# Reading a nanobody interface with a DUF2442 protein

The starting design is a 118-residue nanobody that uses all three CDR loops and some framework to sit against a DUF2442 domain-containing protein from Alphaproteobacteria. All structures and binding changes here come from a computational model, not from measurement.

Target sequence: MFESVIKAKHIDGYKIWLTFDDGSAGEIDLTRSLKNRGGVFRPLRNMEYFKKFKIENDTLSWNNGADLAPEFLYEMLKKETKNKTNLTKHA

Starting nanobody: QVQLQESGGGLVQAGGSLRLSCAASAATISTYTVGWYRQAPGKERAAAAAAYPSGVTRAADSVKGRFTISRDNAKNTVYLQMNSLKPEDTAVYYCAARDPFYSIFDYWGQGTQVTVSS

The two are predicted to dock like this:
Amino acid sequence: MFESVIKAKHIDGYKIWLTFDDGSAGEIDLTRSLKNRGGVFRPLRNMEYFKKFKIENDTLSWNNGADLAPEFLYEMLKKETKNKTNLTKHA
Amino acid sequence: QVQLQESGGGLVQAGGSLRLSCAASAATISTYTVGWYRQAPGKERAAAAAAYPSGVTRAADSVKGRFTISRDNAKNTVYLQMNSLKPEDTAVYYCAARDPFYSIFDYWGQGTQVTVSS
Repeated sequence: MFESVIKAKHIDGYKIWLTFDDGSAGEIDLTRSLKNRGGVFRPLRNMEYFKKFKIENDTLSWNNGADLAPEFLYEMLKKETKNKTNLTKHA
Repeated sequence: QVQLQESGGGLVQAGGSLRLSCAASAATISTYTVGWYRQAPGKERAAAAAAYPSGVTRAADSVKGRFTISRDNAKNTVYLQMNSLKPEDTAVYYCAARDPFYSIFDYWGQGTQVTVSS
């Protein structure tokens, strides 16, 4: 589509550092995204399985076929970056 | 399963306007990413515009400022308003939808022909 993930690195828990092809990069937290998700997403509640993500088809993917739409990840990144900028601007 | 039906295609003179509709049935698409793709003769299918569940919209550089995608959740329908049409906009236009928890577009319409004459 329009957004493409090119790099991903595990930080802690369900937090991942993402880099997109437009140069946008930052931390996202997938805790709420995975809550109450079943099917191919259920194994992602196991941290060892969650950590075995890869970049496939321009987005986060796991070997069991679970993946996340890149526009969803991009919007989460932008929201998280804006929130941190607002909080740290007045520190 | 979501079913998508495009309408509004046809023949139009350059500089004219068309409005494409993508009506969804069998499931609500308000939480889906909906995209308009187009395929010109001899070319690969390419994204023209997208509407995200958040309300954010995207458009390809080649149509930016001329095409506007919009969503009417009450009618379970997505529109593509195409203004200032050019002969190079001639293509089959497809509506597609995906759940944001999946990277693959699972639902596609049959396509509608848009032909722009000079």

Numbering is sequential along each chain and follows no antibody scheme. The binder's CDR3 places F101 among target residues S33, R37, F41, L68 and F72, while its CDR2 reaches the target's acidic E3 and E75. Binder residues Y37, A47, A50 and F105 gather around the target's N-terminal M1 and F2. Each mutant is built from, and compared with, the parent sequence, meaning the best design so far.

## The CDR3 tip and CDR1

Relative to the parent sequence, the combination of P100R, F101K and F105L greatly weakens the predicted association. In the parent, P100 makes a backbone hydrogen bond to target A69 and rests on target F72, F101 fills a largely hydrophobic pocket, and F105 touches target M1. The mutant cannot be placed reliably. Positive charges probably suit these nonpolar contacts poorly, though no single mutation can take the blame.

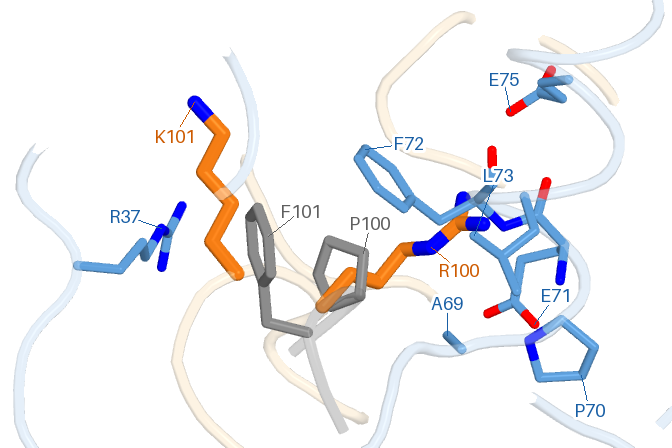
F101K and P100R are laid onto the parent's pose near target R37, A69 and F72, with old side chains gray, new ones orange and target residues blue. Each close-up shows one of several predicted models, with close polar atoms joined by dashes; a bond that most other predictions lack is treated as absent in the text.

Next is F101I alone, and the result is a far looser predicted binder. The parent's ring lies against target F41, L68 and F72, whereas the mutant has no dependable pose. Isoleucine is also hydrophobic, so the pocket seems to need the reach and flat shape of phenylalanine as well.

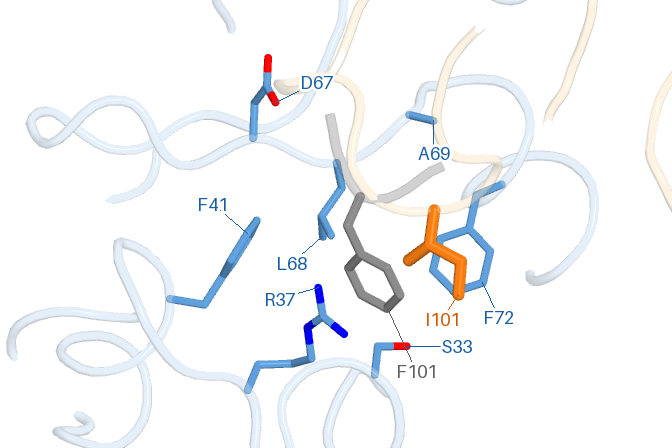
F101I is shown with target S33, R37, F41, L68 and F72.

In CDR1, T33Q is a strongly affinity-reducing change in the model. Threonine sits against E71 on a target helix and hydrogen-bonds to it. Glutamine can donate hydrogen bonds too, but may be too long for this spot. The model settles on no clear arrangement in which to check that idea.

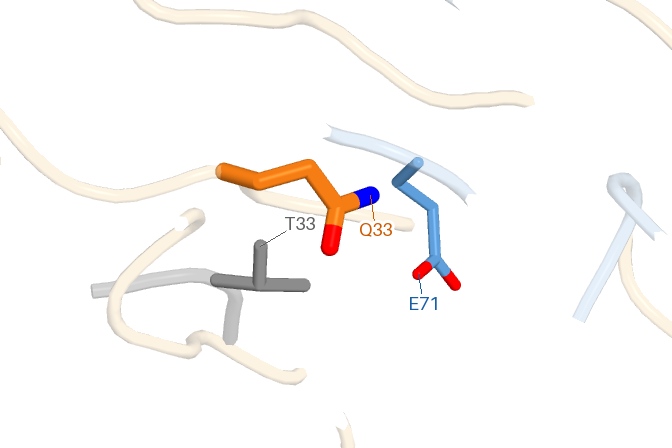
T33Q is shown beside target E71.

## Along the target's D67 loop

Once A50E, S103A and F105E are made together, binding is expected to fall sharply. Binder A50 and F105 normally meet the target's hydrophobic N-terminal side chains, and S103 hydrogen-bonds to target D67. The mutant's position is uncertain. Losing the hydroxyl and adding negative charge against an already acidic surface are both plausible costs.

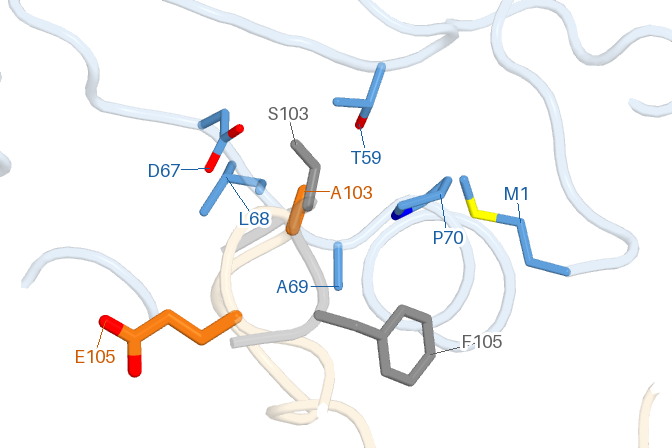
S103A and F105E are shown with target M1, D67, L68 and A69.

Per the model, binding after S103P moves steeply downward. The parent's serine bonds to target D67 through both its side chain and its backbone. Proline has neither a hydroxyl nor a backbone NH, and it restricts the loop's shape. Any of these could matter, but there is no trustworthy pose to distinguish them.

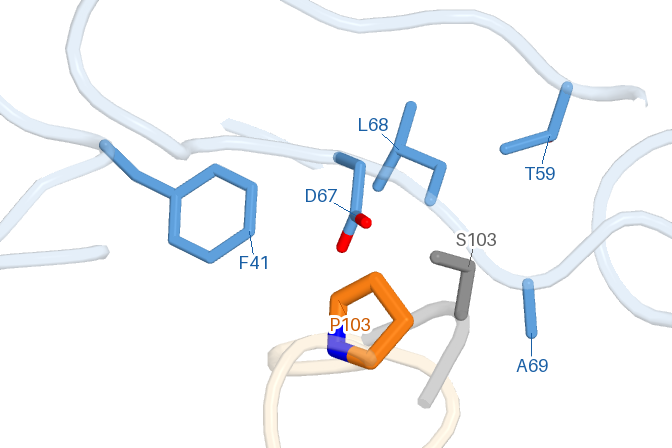
S103P is laid onto the parent's pose near target D67, L68 and A69.

## The pocket and its rim

Compared with the parent sequence, F101S greatly weakens the computed association. A small polar side chain replaces the ring that spans the target's pocket, and the complex can no longer be modelled with confidence. As with isoleucine, the likely problem is that the replacement cannot reproduce the ring's fit.

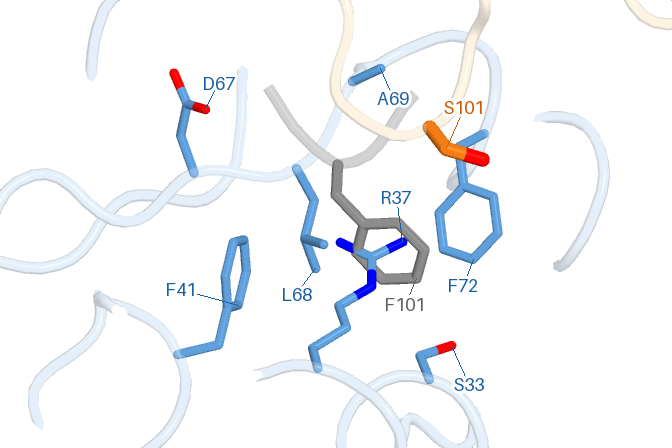
F101S is shown with target S33, R37, F41, L68 and F72.

The next mutant combines V56T, Y102L and I104K, and it is a tighter predicted binder than the parent. In CDR2, T56 turns a simple contact with target E75 into a hydrogen bond. In CDR3, L102 keeps the contact with target F41 and also reaches target V40. Where I104 had no stable partner, K104 bonds to the backbone of target G65 and, through its own backbone, to target D67. Each looks chemically sensible, but this mutant cannot apportion the credit. All three are carried forward.

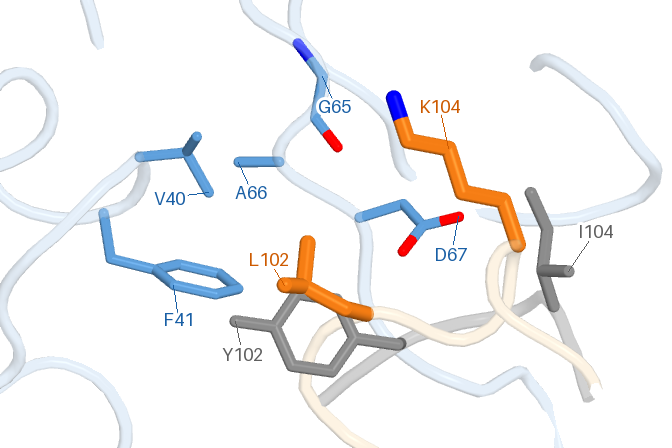
Y102L and I104K are shown with target V40, F41, G65 and D67.

## Around the target's E71 helix

In the modelled complex, R98K is an affinity-enhancing change. Lysine keeps this CDR3 position's salt bridge to target E71 and gives up arginine's contact with target M1. Nearby, binder D99 gains a salt bridge to target R37, S103 bonds to the backbone of target L68, and the backbone bond to target A69 passes from P100 to F101. Binder T33 loses its hold on target E71. The smaller cation may let the loop settle more favorably, and K98 joins the parent sequence.

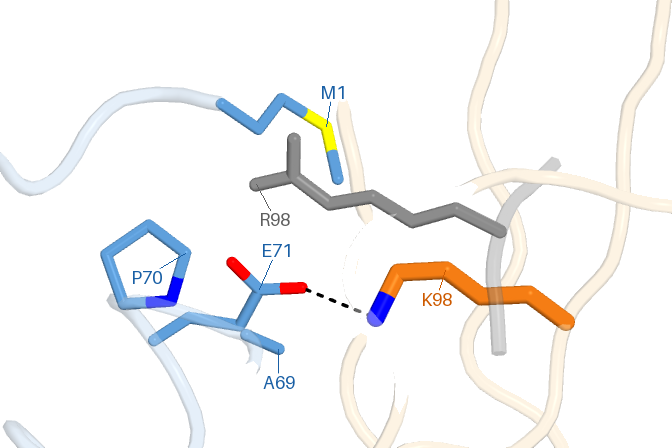
R98K is shown with target M1, A69, P70 and E71.

With T33A, F101Y and F105Y together, binding is expected to drop far below the parent's. T33 now only grazes the target, so alanine has little contact to lose. Y101 keeps the backbone bond to target A69 but leaves target F41 and L68, and Y105 loses target M1. Binder A50 and Y52 also lose some packing. The added hydroxyls may disturb nonpolar contacts, although the three effects are not separated here.

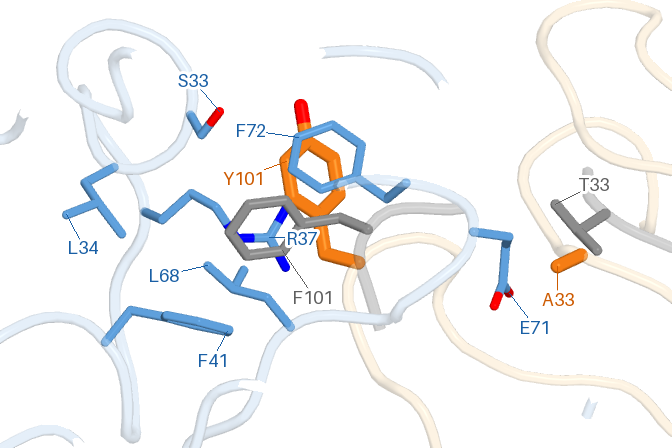
F101Y and T33A are shown with target R37, F41, L68, E71 and F72.

According to the model, binding after the reversion T56V stays about level. Valine cannot make threonine's hydrogen bond to target E75 and only brushes that residue. The bond therefore seems worth little here, which suggests that the earlier triple mutant owed more to binder position 102, 104 or both. The parent keeps T56.

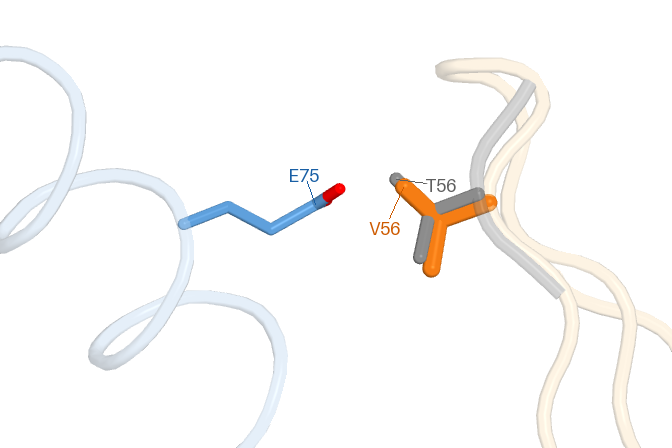
T56V is shown beside target E75.

## Between target D67 and F41

Relative to the parent sequence, S103T strengthens the predicted association. Threonine preserves the hydrogen bond to target D67 and trades serine's bond to the target L68 backbone for packing along target D67, L68 and A69. Farther away, binder T56 gains a hydrogen bond to target K78. Unlike alanine or proline, threonine retains the hydroxyl, and its extra methyl probably improves the fit against the loop. T103 is carried forward.

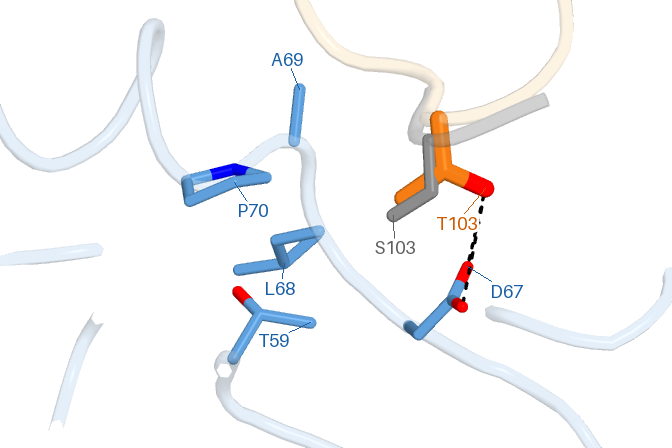
S103T is shown with target D67, L68 and A69.

L102Q comes next, giving a much looser binder in the model. Leucine rests against target F41, while glutamine only skims target F41, D67 and A69. Binder T103 also loses target L68, and T56 loses its bond to target K78. A polar amide appears to be a poor substitute for hydrocarbon beside this aromatic ring.

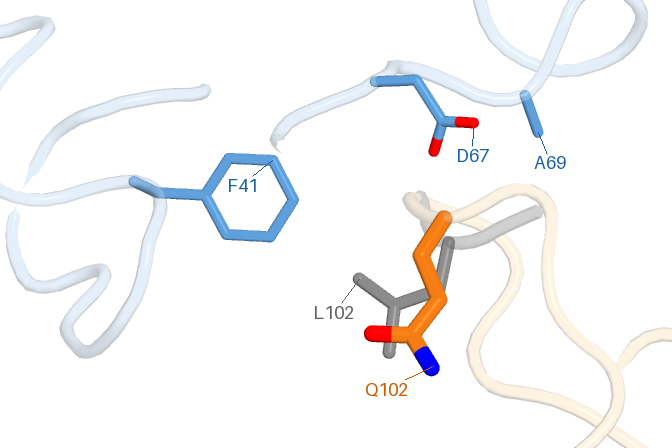
L102Q is shown with target F41, D67 and A69.

## The target's N-terminus and charged edges

For the complex, A59M is predicted to be roughly affinity-neutral. This CDR2 alanine makes only glancing contact with target F2, and methionine does no more despite its length. The extra hydrophobic bulk apparently finds nothing useful to cover, and A59 stays.

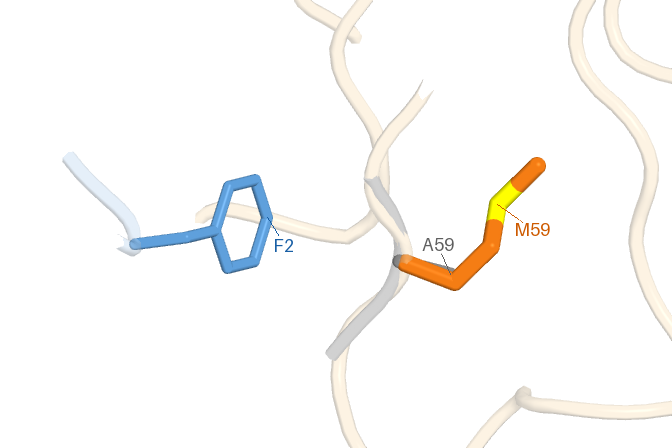
A59M is shown beside target F2.

Once D99R is introduced in CDR3, binding is expected to decrease. Aspartate forms a salt bridge with target R37, whereas arginine finds no lasting partner, and binder T56 also loses its bond to target E75. The simplest reading is that reversing the charge removes a useful attraction and may add repulsion.

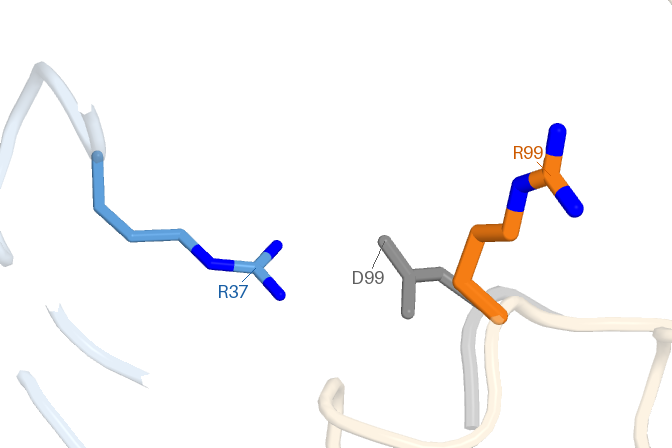
D99R is shown beside target R37.

Per the model, binding after Y52R moves sharply downward. This CDR2 tyrosine hydrogen-bonds to target E3 and lies across target E3, E71 and E75. Arginine forms a salt bridge with E3 and still touches E71, but loses E75, and the bond from binder T56 to target K78 disappears. Even among acidic residues, a matching charge does not seem to replace the broad contact of the ring.

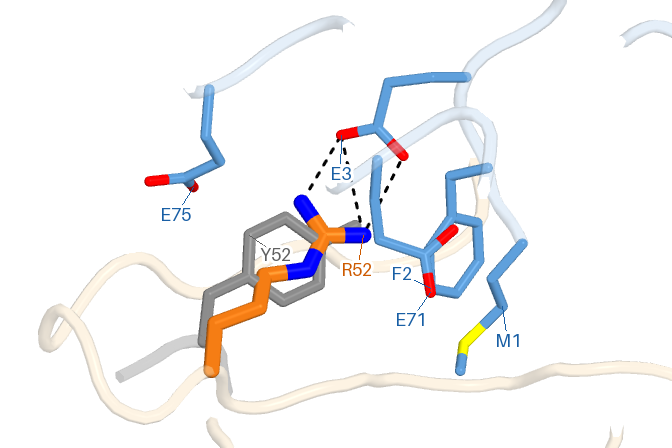
Y52R is shown with target E3, E71 and E75.

## Aromatic contacts across the interface

Against the parent sequence, L102M weakens the predicted association. Methionine still contacts target F41, which may be why it costs less than glutamine. The local contacts do not explain the drop, as the only evident loss is the bond from binder T56 to target K78. Leucine's branched, less flexible shape may simply fit better.

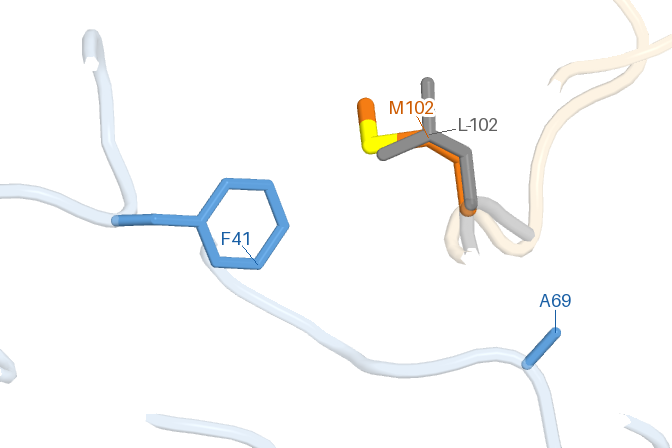
L102M is shown with target F41 and A69.

The Y52H mutant is a looser predicted binder than the parent. Histidine stays against target E75 but loses target E3 and E71, and binder A47 slips away from target M1. The penalty is smaller than with arginine, so a ring may preserve part of the fit, with tyrosine's length and hydroxyl needed to span the whole patch.

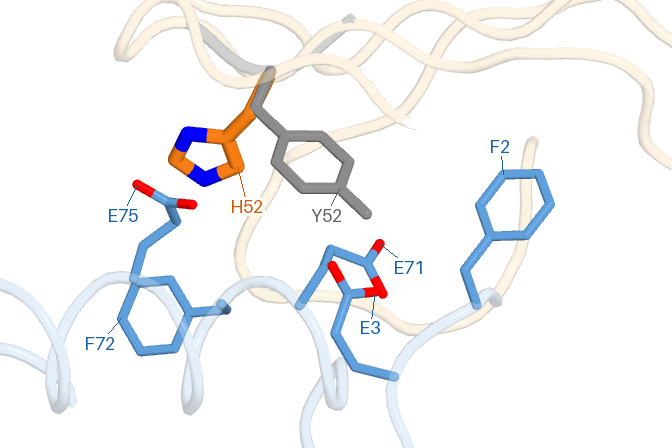
Y52H is shown with target E3, E71 and E75.

On its own, F101Y is a strongly affinity-reducing change in the model. Tyrosine keeps target R37 and F72 and the backbone bond to target A69, but loses target S33, F41 and L68. Binder T103 also loses target L68, and T56 loses target K78. The pocket apparently cannot accommodate even an added hydroxyl. That could account for much of the earlier loss with T33A and F105Y, though it does not show that those two are harmless.

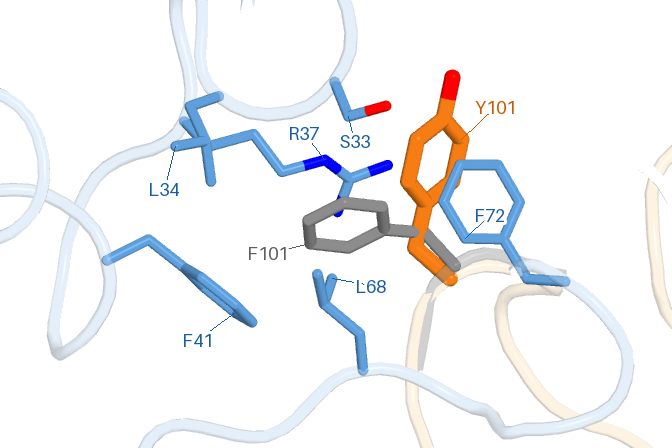
F101Y is shown with target S33, R37, F41, L68 and F72.

## The whole interface

The best design carries V56T, R98K, Y102L, S103T and I104K. It is predicted to bind far better than the starting nanobody, and its interface is modelled with confidence.

Final nanobody: QVQLQESGGGLVQAGGSLRLSCAASAATISTYTVGWYRQAPGKERAAAAAAYPSGTTRAADSVKGRFTISRDNAKNTVYLQMNSLKPEDTAVYYCAAKDPFLTKFDYWGQGTQVTVSS

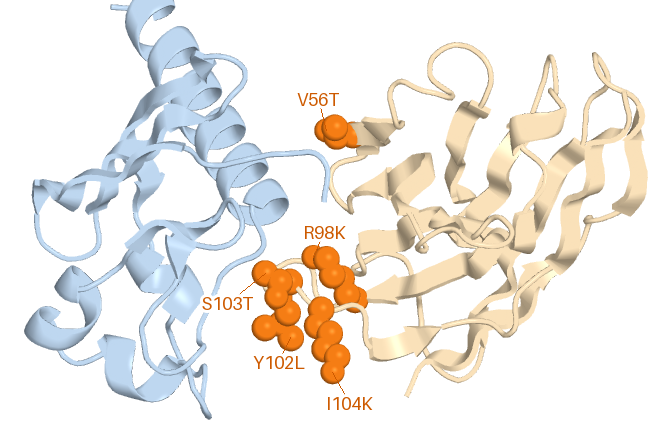
The whole final complex is shown with the target pale blue, the binder pale orange and the side chains that differ from the start as orange spheres.

The predictions favor a binder anchored by phenylalanine at 101, in the pocket lined by target F41, L68 and F72. Beside it, they favor leucine at 102 against target F41, and threonine at 103, which both bonds to target D67 and packs along its loop. The binder's charges are best matched to specific partners, with lysine at 98 for target E71 and aspartate at 99 for target R37.

In CDR2, the predictions favor tyrosine at 52 to span target E3, E71 and E75, with binder S54, T56 and R58 adding polar contacts. Binder A47, A50 and F105 provide a nonpolar surface for target M1 and F2, although none is mutated alone. Binder positions 56 and 59 tolerate the substitutions tried, and the role of K104 is uncertain, since it holds no steady contact in the final complex.

The changes to avoid, by these predictions, are a smaller or more polar side chain at binder position 101, glutamine or methionine at 102, proline at 103, a positive charge at 99, and arginine or histidine at 52. Glutamine at 33 is also disfavored, at least in the starting design. Throughout, the modelled target appears to want the right side-chain shape as much as the right charge or hydrophobicity.